The target is a SAM-dependent methyltransferase from Nostocales.

Target sequence: MTTYPITSNPSLVQQAESLAAQLEFTQSSLPEVGRLLQVLTSHITQGQIGEIGSGCGVGATWIVSALHPDSTLITIESDRDRAKVVQQLFADKSNVRALQGDWRDLLTYAPFDLLFADGGKAKLTEPQTLITALKPRGFILLDDLTPQEYWPPEWHGRTDPIREFWLKDPRIAATEIRVTAKSSVILATRIQ

Starting minibinder sequence: SYKEVLKKYFARLRGEESGDKLIKLLESKGFDFEKEPAIFLFVSIKSKPKTPEEFVKKAEELR

The predicted pose of the binder on its target:
């Protein structure tokens, strides 16, 4: 579900979407999430942005579409083939660093003004580490949450540890945003 | 228990034998069913694996 149709994505985003299709990678960020990334990125005029899980570069291209020349994007992908594609995609962008490695390697560049966590690993296993990687007042956007009505029935009545942590931790102010009928994100800012 | 939740989930979709196999494979890889329910929920919803081997592979990628 979208709230209002938008007729085109930026050309660099379209390029990354084509690369994802060629590699049969189906887990790219939705356009609704990408536009939210543009909004968040646009307010950062001289800062550092991190992305955990480059995929085939769709999230990164959304960020780059709004990236100020004096700001930096650091994006990391563990899969060798996808990381190589993303490195080539941004080879001519001096303020974009595309890494191949474990998501923890991104932490050597902390702290971040904006952190985008796509996929499961960091937000599922080390959420406190992600908070400490933010600058004071920095933002984190967590993608890839599924509303409870789409969970398998055997999981009914169980708490979601991700929502329990991210929506209740006192170091952050956080909210869940339902970006489509089937997908949510959590947007949070570091306040302690 | 999350072990029984996961077993019932996979048995409903892939059969009881596959549910039993999944539990055995996860145990052989050292998963703690009480400490890792977020991983199992994520794999169940997002990856929707068709075999116990595929489930375990996806869960390992998130550890």
């Amino acid at each position: 579900m979208t709230t209002y149709p938008i007729t085109s994505n930026p050309s660099l985003v379209q390029q990354a979407e084509s690369l994802a299709a060629q590699l049969e990678f189906t887990q790219s960020s939705l356009p609704e999430v990408g536009r939210l990334l543009q909004v968040l990125t646009s307010h950062i005029t001289q800062g550092q942005i991190g992305e955990i899980g480059s995929g085939c570069g769709v999230g990164a291209t959304w960020i780059v579409s709004a990236l100020h020349p004096d700001s930096t994007l650091i994006t990391i992908e563990s899969d060798r083939d996808r990381a190589k594609v993303v490195q080539q995609l941004f080879a001519d962008k001096s303020n974009v660093r595309a890494l191949q490695g474990d998501w923890r390697d991104l932490l050597t560049y902390a702290p971040f003004d904006l952190l985008f966590a796509d996929g499961g690993k960091a937000k599922l296993t080390e959420p406190q580490t992600l908070i400490t990687a933010l600058k004071p007042r920095g933002f984190i956007l967590l993608d890839d949450l599924t509303p409870q009505e789409y969970w398998p029935p055997e999981w009914h009545g169980r708490t979601d540890p991700i929502r329990e942590f991210w929506l209740k931790d006192p170091r952050i102010a956080a909210t869940e945003i339902r970006v489509t009928a089937k997908s949510s994100v959590i947007l949070a800012t570091r306040i302690q | 228990s999350y072990k029984e939740v996961l077993k019932k989930y996979f048995a409903r979709l892939r059969g009881e034998e596959s549910g039993d196999k999944l539990i055995k494979l996860l145990e052989s890889k050292g998963f703690d069913f009480e400490k890792e329910p977020a991983i199992f929920l994520f794999v169940s919803i997002k990856s929707k694996p068709k075999t116990p081997e595929e489930f375990v592979k996806k869960a390992e990628e998130l550890r």

All structures and binding effects described here come from computation rather than measurement.

## Variant 1

Problem: If we introduce L6M, Y9V and R12K, should we expect the binder to improve?

Solution: No, expect a large decline. In the starting binder, Y9 lies against target P152 and E154, R12 covers target P153 and forms a salt bridge with E154, and L6 grazes target W155. The variant cannot be placed reliably. Losing the aromatic ring and the guanidinium group may loosen helix 1, but no single mutation can be blamed.

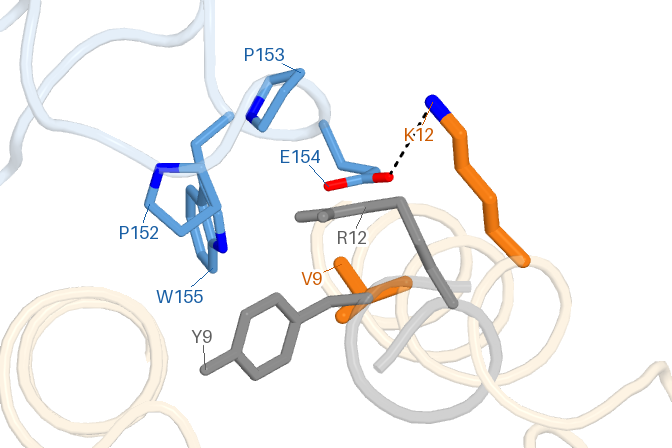
R12K and Y9V beside target P152, P153, E154 and W155, with old side chains gray, new ones orange and target residues blue. Each close-up shows one of several predicted models, with close polar atoms joined by dashes; the text goes by what most predictions agree on, which may be fewer bonds.

## Variant 2

Problem: Say we engineer L6N, R12Y and L41W into the binder. Gain, loss, or no real change?

Solution: A large predicted loss, with no dependable model of the complex. Tyrosine cannot keep R12's salt bridge to target E154, and tryptophan may be too bulky where L41, on helix 3, fits against target W151 and W155.

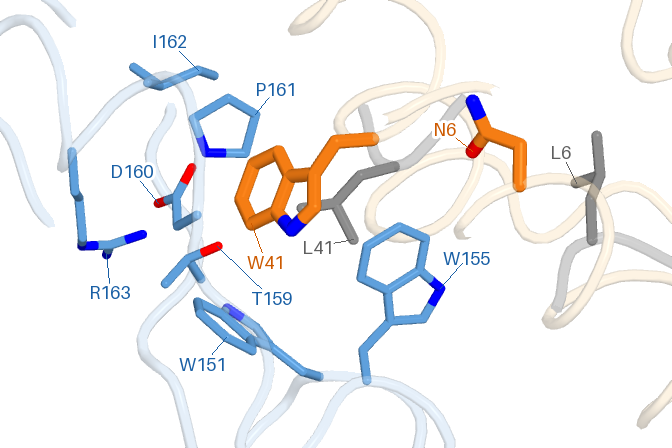
L41W and L6N near target W151, W155 and D160.

## Variant 3

Problem: Is the binder worse after L62N than the working design is?

Solution: No, it is predicted to bind about the same. L62, on helix 4, rests against target G120, K121 and L124, which asparagine only brushes. That packing appears dispensable, though the mutation is not kept.

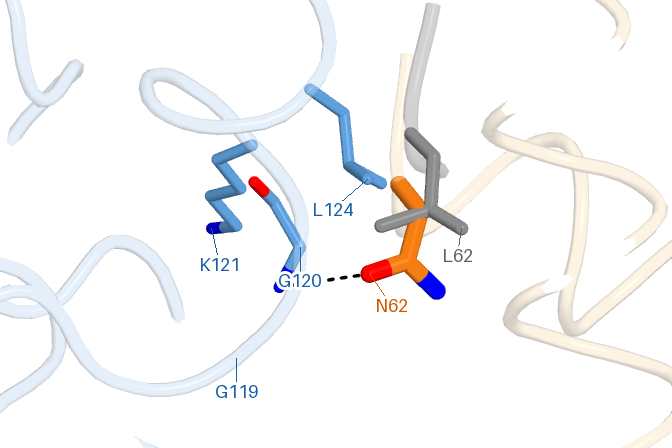
L62N beside target G119, G120, K121 and L124.

## Variant 4

Problem: Would the F40H, K46R, R63G variant bind more weakly than the working design, or more strongly?

Solution: More weakly, by prediction. Histidine gives up most of F40's contact with target W155. R46 retains the salt bridge to target D144 and adds a hydrogen bond to the target's Q27 backbone. Binder position 63 stays marginal, while L62 leaves target L124. The lost hydrophobic packing plausibly outweighs the added bond.

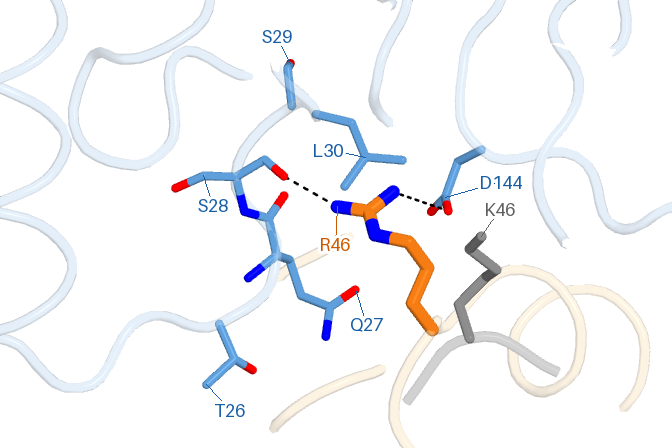
K46R near target Q27 and D144, with the old binder laid onto the new pose.

## Variant 5

Problem: Would R12K alone be a step backward for this binder?

Solution: Yes, predicted binding worsens. Lysine preserves the salt bridge to target E154 but loses arginine's packing against P153 and E154. Binder K46 gains contacts with target D144 and T146 without making up the difference. Charge alone seems insufficient here, and arginine's broad, flat end probably matters too.

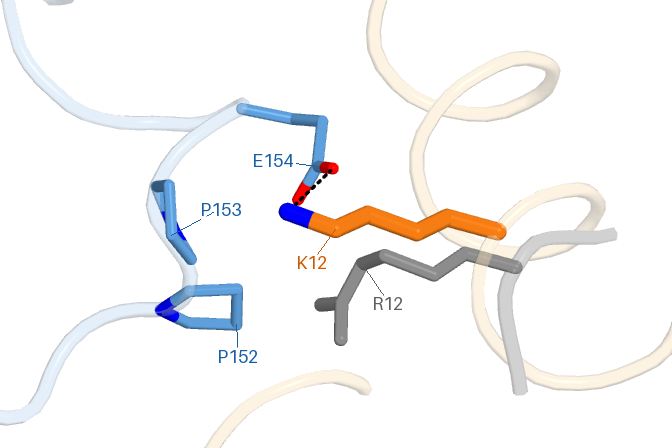
R12K beside target P152, P153 and E154.

## Variant 6

Problem: If we introduce R12K with F42Y, should we expect an improvement?

Solution: No, expect a decline. K12 again keeps only the salt bridge. Y42 preserves phenylalanine's contacts with target G120 and L124, adding packing and a hydrogen bond to D144. This does not rescue R12K, and the tyrosine's own effect remains unclear.

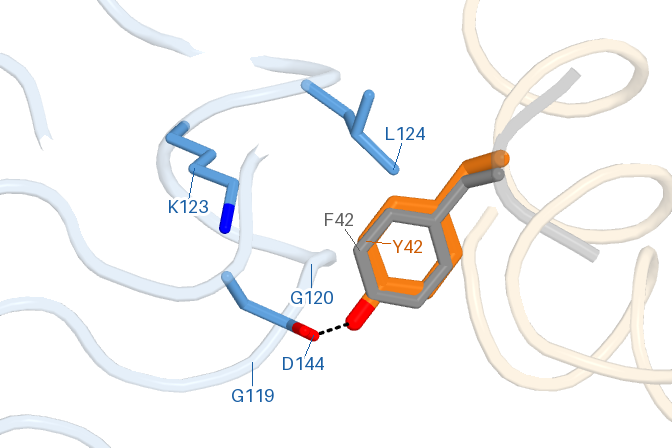
F42Y near target G120, L124 and D144.

## Variant 7

Problem: Say we build in R12I and A38R. Gain, loss, or no real change?

Solution: A large computed loss, and no trustworthy placement. Isoleucine removes the charge that pairs with target E154. The binder's small A38 sits against target P161 and I162, a hydrophobic spot that may accommodate a long, charged arginine poorly.

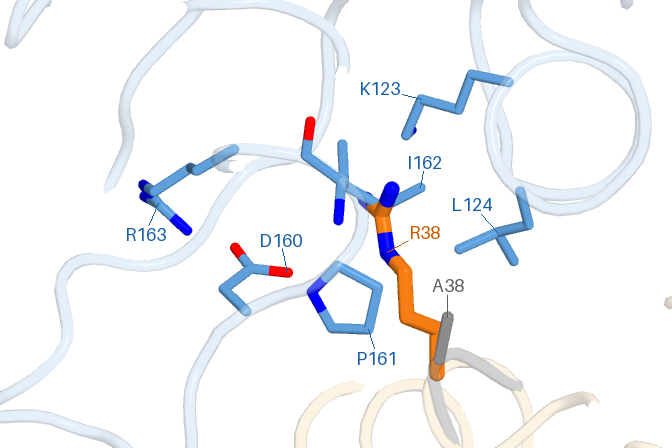
A38R near target L124, P161 and I162, with the variant laid onto the earlier pose.

## Variant 8

Problem: Is the binder worse after K8G and I45D than the working design is?

Solution: Yes, it is predicted to bind worse. Binder I45 contacts target T146 and W151, whereas aspartate hydrogen-bonds to T146 and loses W151. A carboxylate is probably a poor partner for that ring. Binder position 8 only skims target E154 either way, though glycine could destabilize helix 1.

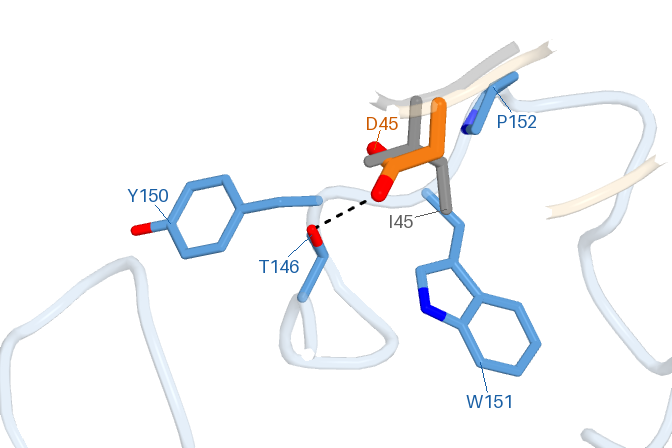
I45D beside target T146, Y150, W151 and P152.

## Variant 9

Problem: Would the R12S variant bind more weakly than the working design, or more strongly?

Solution: Expect weaker binding. Serine hydrogen-bonds to target E154, but the salt bridge and the packing against P153 and E154 disappear. As with lysine, a polar link alone seems unable to replace arginine.

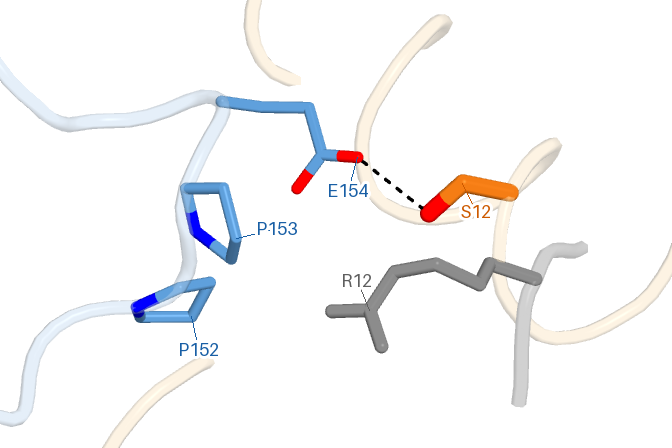
R12S beside target P152, P153 and E154.

## Variant 10

Problem: Would Y2W, L6V and L41M be a step backward?

Solution: No, a predicted step forward, and all three enter the working design. W2 keeps tyrosine's contact with target W155 and also reaches R158. V6 settles against target W155, which leucine only grazed. Flexible M41 retains target W151 and W155 and extends to D160, while binder K46 gains contacts with target D144 and T146. Fuller coverage around the target's tryptophans may explain the gain, but the mutations' shares cannot be separated.

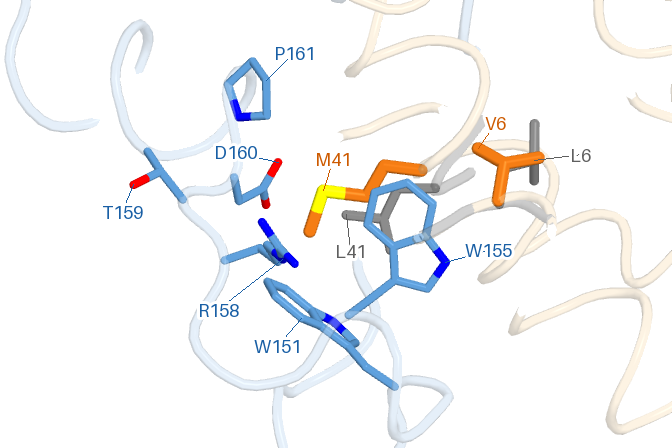
L41M and L6V near target W151, W155, R158 and D160.

## Variant 11

Problem: If we introduce R12L, F40R and I45T, should we expect the binder to improve?

Solution: No, expect a steep decline, with no reliable bound arrangement. Leucine forfeits the salt bridge to target E154. Arginine puts a charge where F40 meets target W155, and threonine offers less hydrophobic surface where I45 meets target T146, W151 and P152. Any of these could contribute.

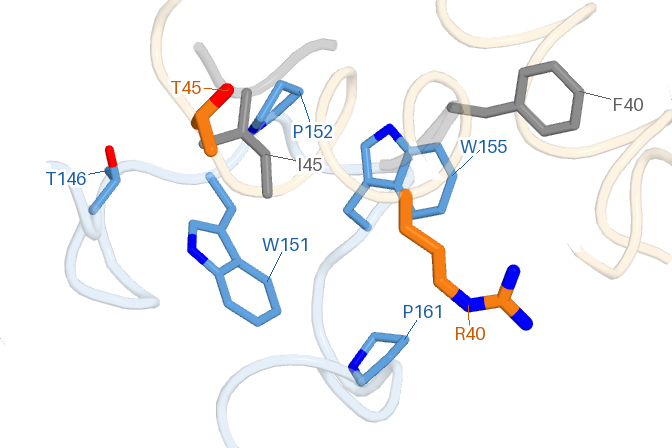
I45T and F40R near target T146, W151 and W155, with the variant laid onto the earlier pose.

## Variant 12

Problem: Say we engineer in A38Q, I45R and L62M. Gain, loss, or no real change?

Solution: A modelled loss, and the binder shifts. Q38 trades target P161 for L124 and I162. R45 keeps target T146 but abandons W151 and P152, and M62 only skims target G120 and K121. Longer side chains at positions 38 and 45 may unseat helix 3.

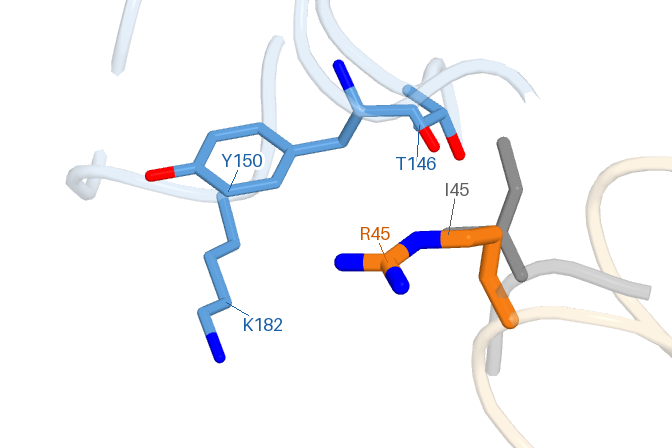
I45R near target T146, Y150 and K182, with the old binder laid onto the new pose.

## Variant 13

Problem: Is the binder worse after S44A than the working design is?

Solution: No, it is predicted to bind better, and S44A is kept. Alanine surrenders serine's hydrogen bond to target W155 but still rests against that residue. Binder V5, Y9 and P37 gain contact with target R158, W155 and P161 respectively, while binder V6 and F40 lose their packing against W155. A nonpolar, helix-favoring residue may suit this spot better than a hydroxyl does.

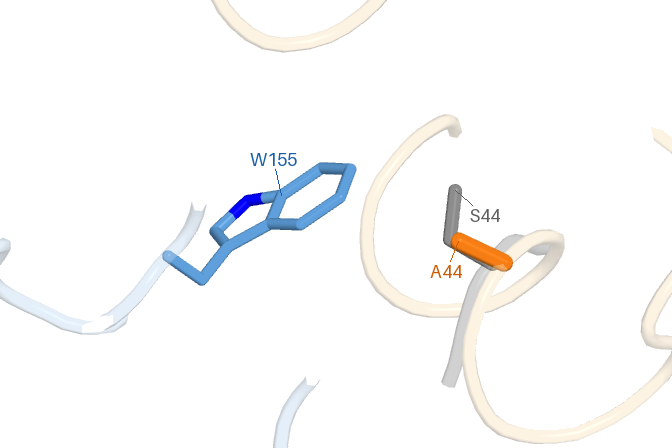
S44A beside target W155.

## Variant 14

Problem: Would the V5I, I45P, K46G variant bind more weakly than the working design, or more strongly?

Solution: Far more weakly, by prediction. G46 loses the salt bridge to target D144, and I5 keeps target E154 and W155 but drops R158. P45 retains isoleucine's partners, yet adjacent proline and glycine probably destabilize helix 3.

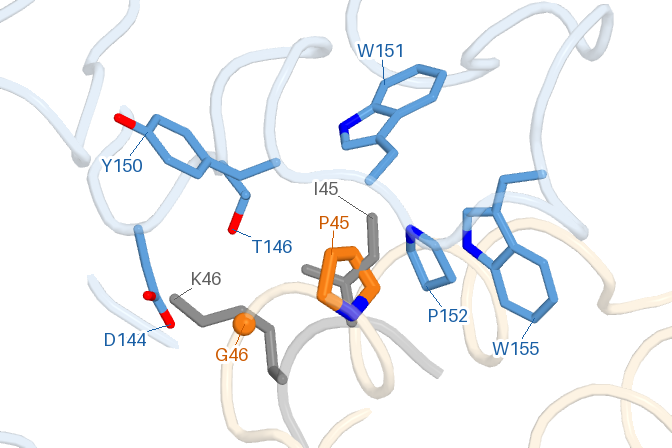
I45P and K46G near target D144, T146, W151 and P152.

## Variant 15

Problem: Would W2I with L62N be a step backward?

Solution: No, a predicted step forward, and both are kept. I2 leaves target W155 and only brushes R158. N62 exchanges leucine's packing for a hydrogen bond to the target's G120 backbone. Binder A38 and I39 gain contact with target L124, and F42 with target G119, suggesting that helix 3 seats better. L62N alone makes no real difference in the starting binder, so the gain may depend on W2I or on the other retained mutations.

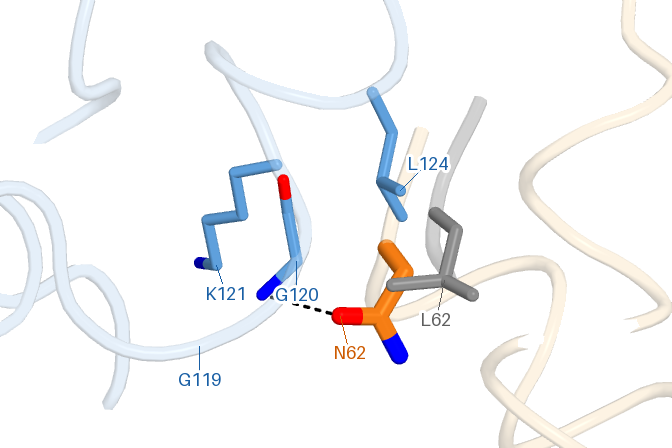
L62N beside target G119, G120, K121 and L124.

## The final design

Variant 15 is the best overall and is predicted to bind far better than the start, with a confidently modelled interface. It carries Y2I, L6V, L41M, S44A and L62N.

Final sequence: SIKEVVKKYFARLRGEESGDKLIKLLESKGFDFEKEPAIFMFVAIKSKPKTPEEFVKKAEENR

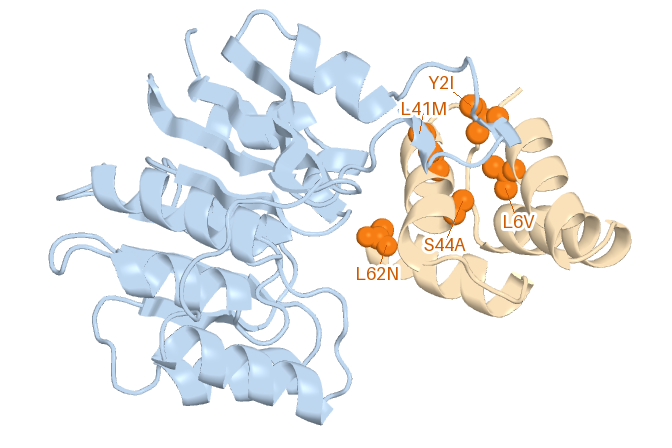
The final complex, with the target pale blue, the binder pale orange and side chains that differ from the start as orange spheres.

The predictions favor nonpolar packing around target W151 and W155, supplied by binder M41, small A44 and branched I45, with V5 and aromatic Y9 alongside. Binder P37, A38, I39 and F42 extend this surface over the target's L124, P161 and I162 patch. Salt bridges join binder R12 to target E154 and binder K46 to target D144, and position 12 prefers arginine, apparently for its packing as well as its charge. Binder positions 2 and 62 are more forgiving, with asparagine at 62 able to reach the target's backbone.

The predictions disfavor replacing R12. On the less certain evidence of combined mutations, they also argue against bulky residues at binder position 38, tryptophan at 41, polar or charged residues at 40 and 45, and proline or glycine at 45 and 46.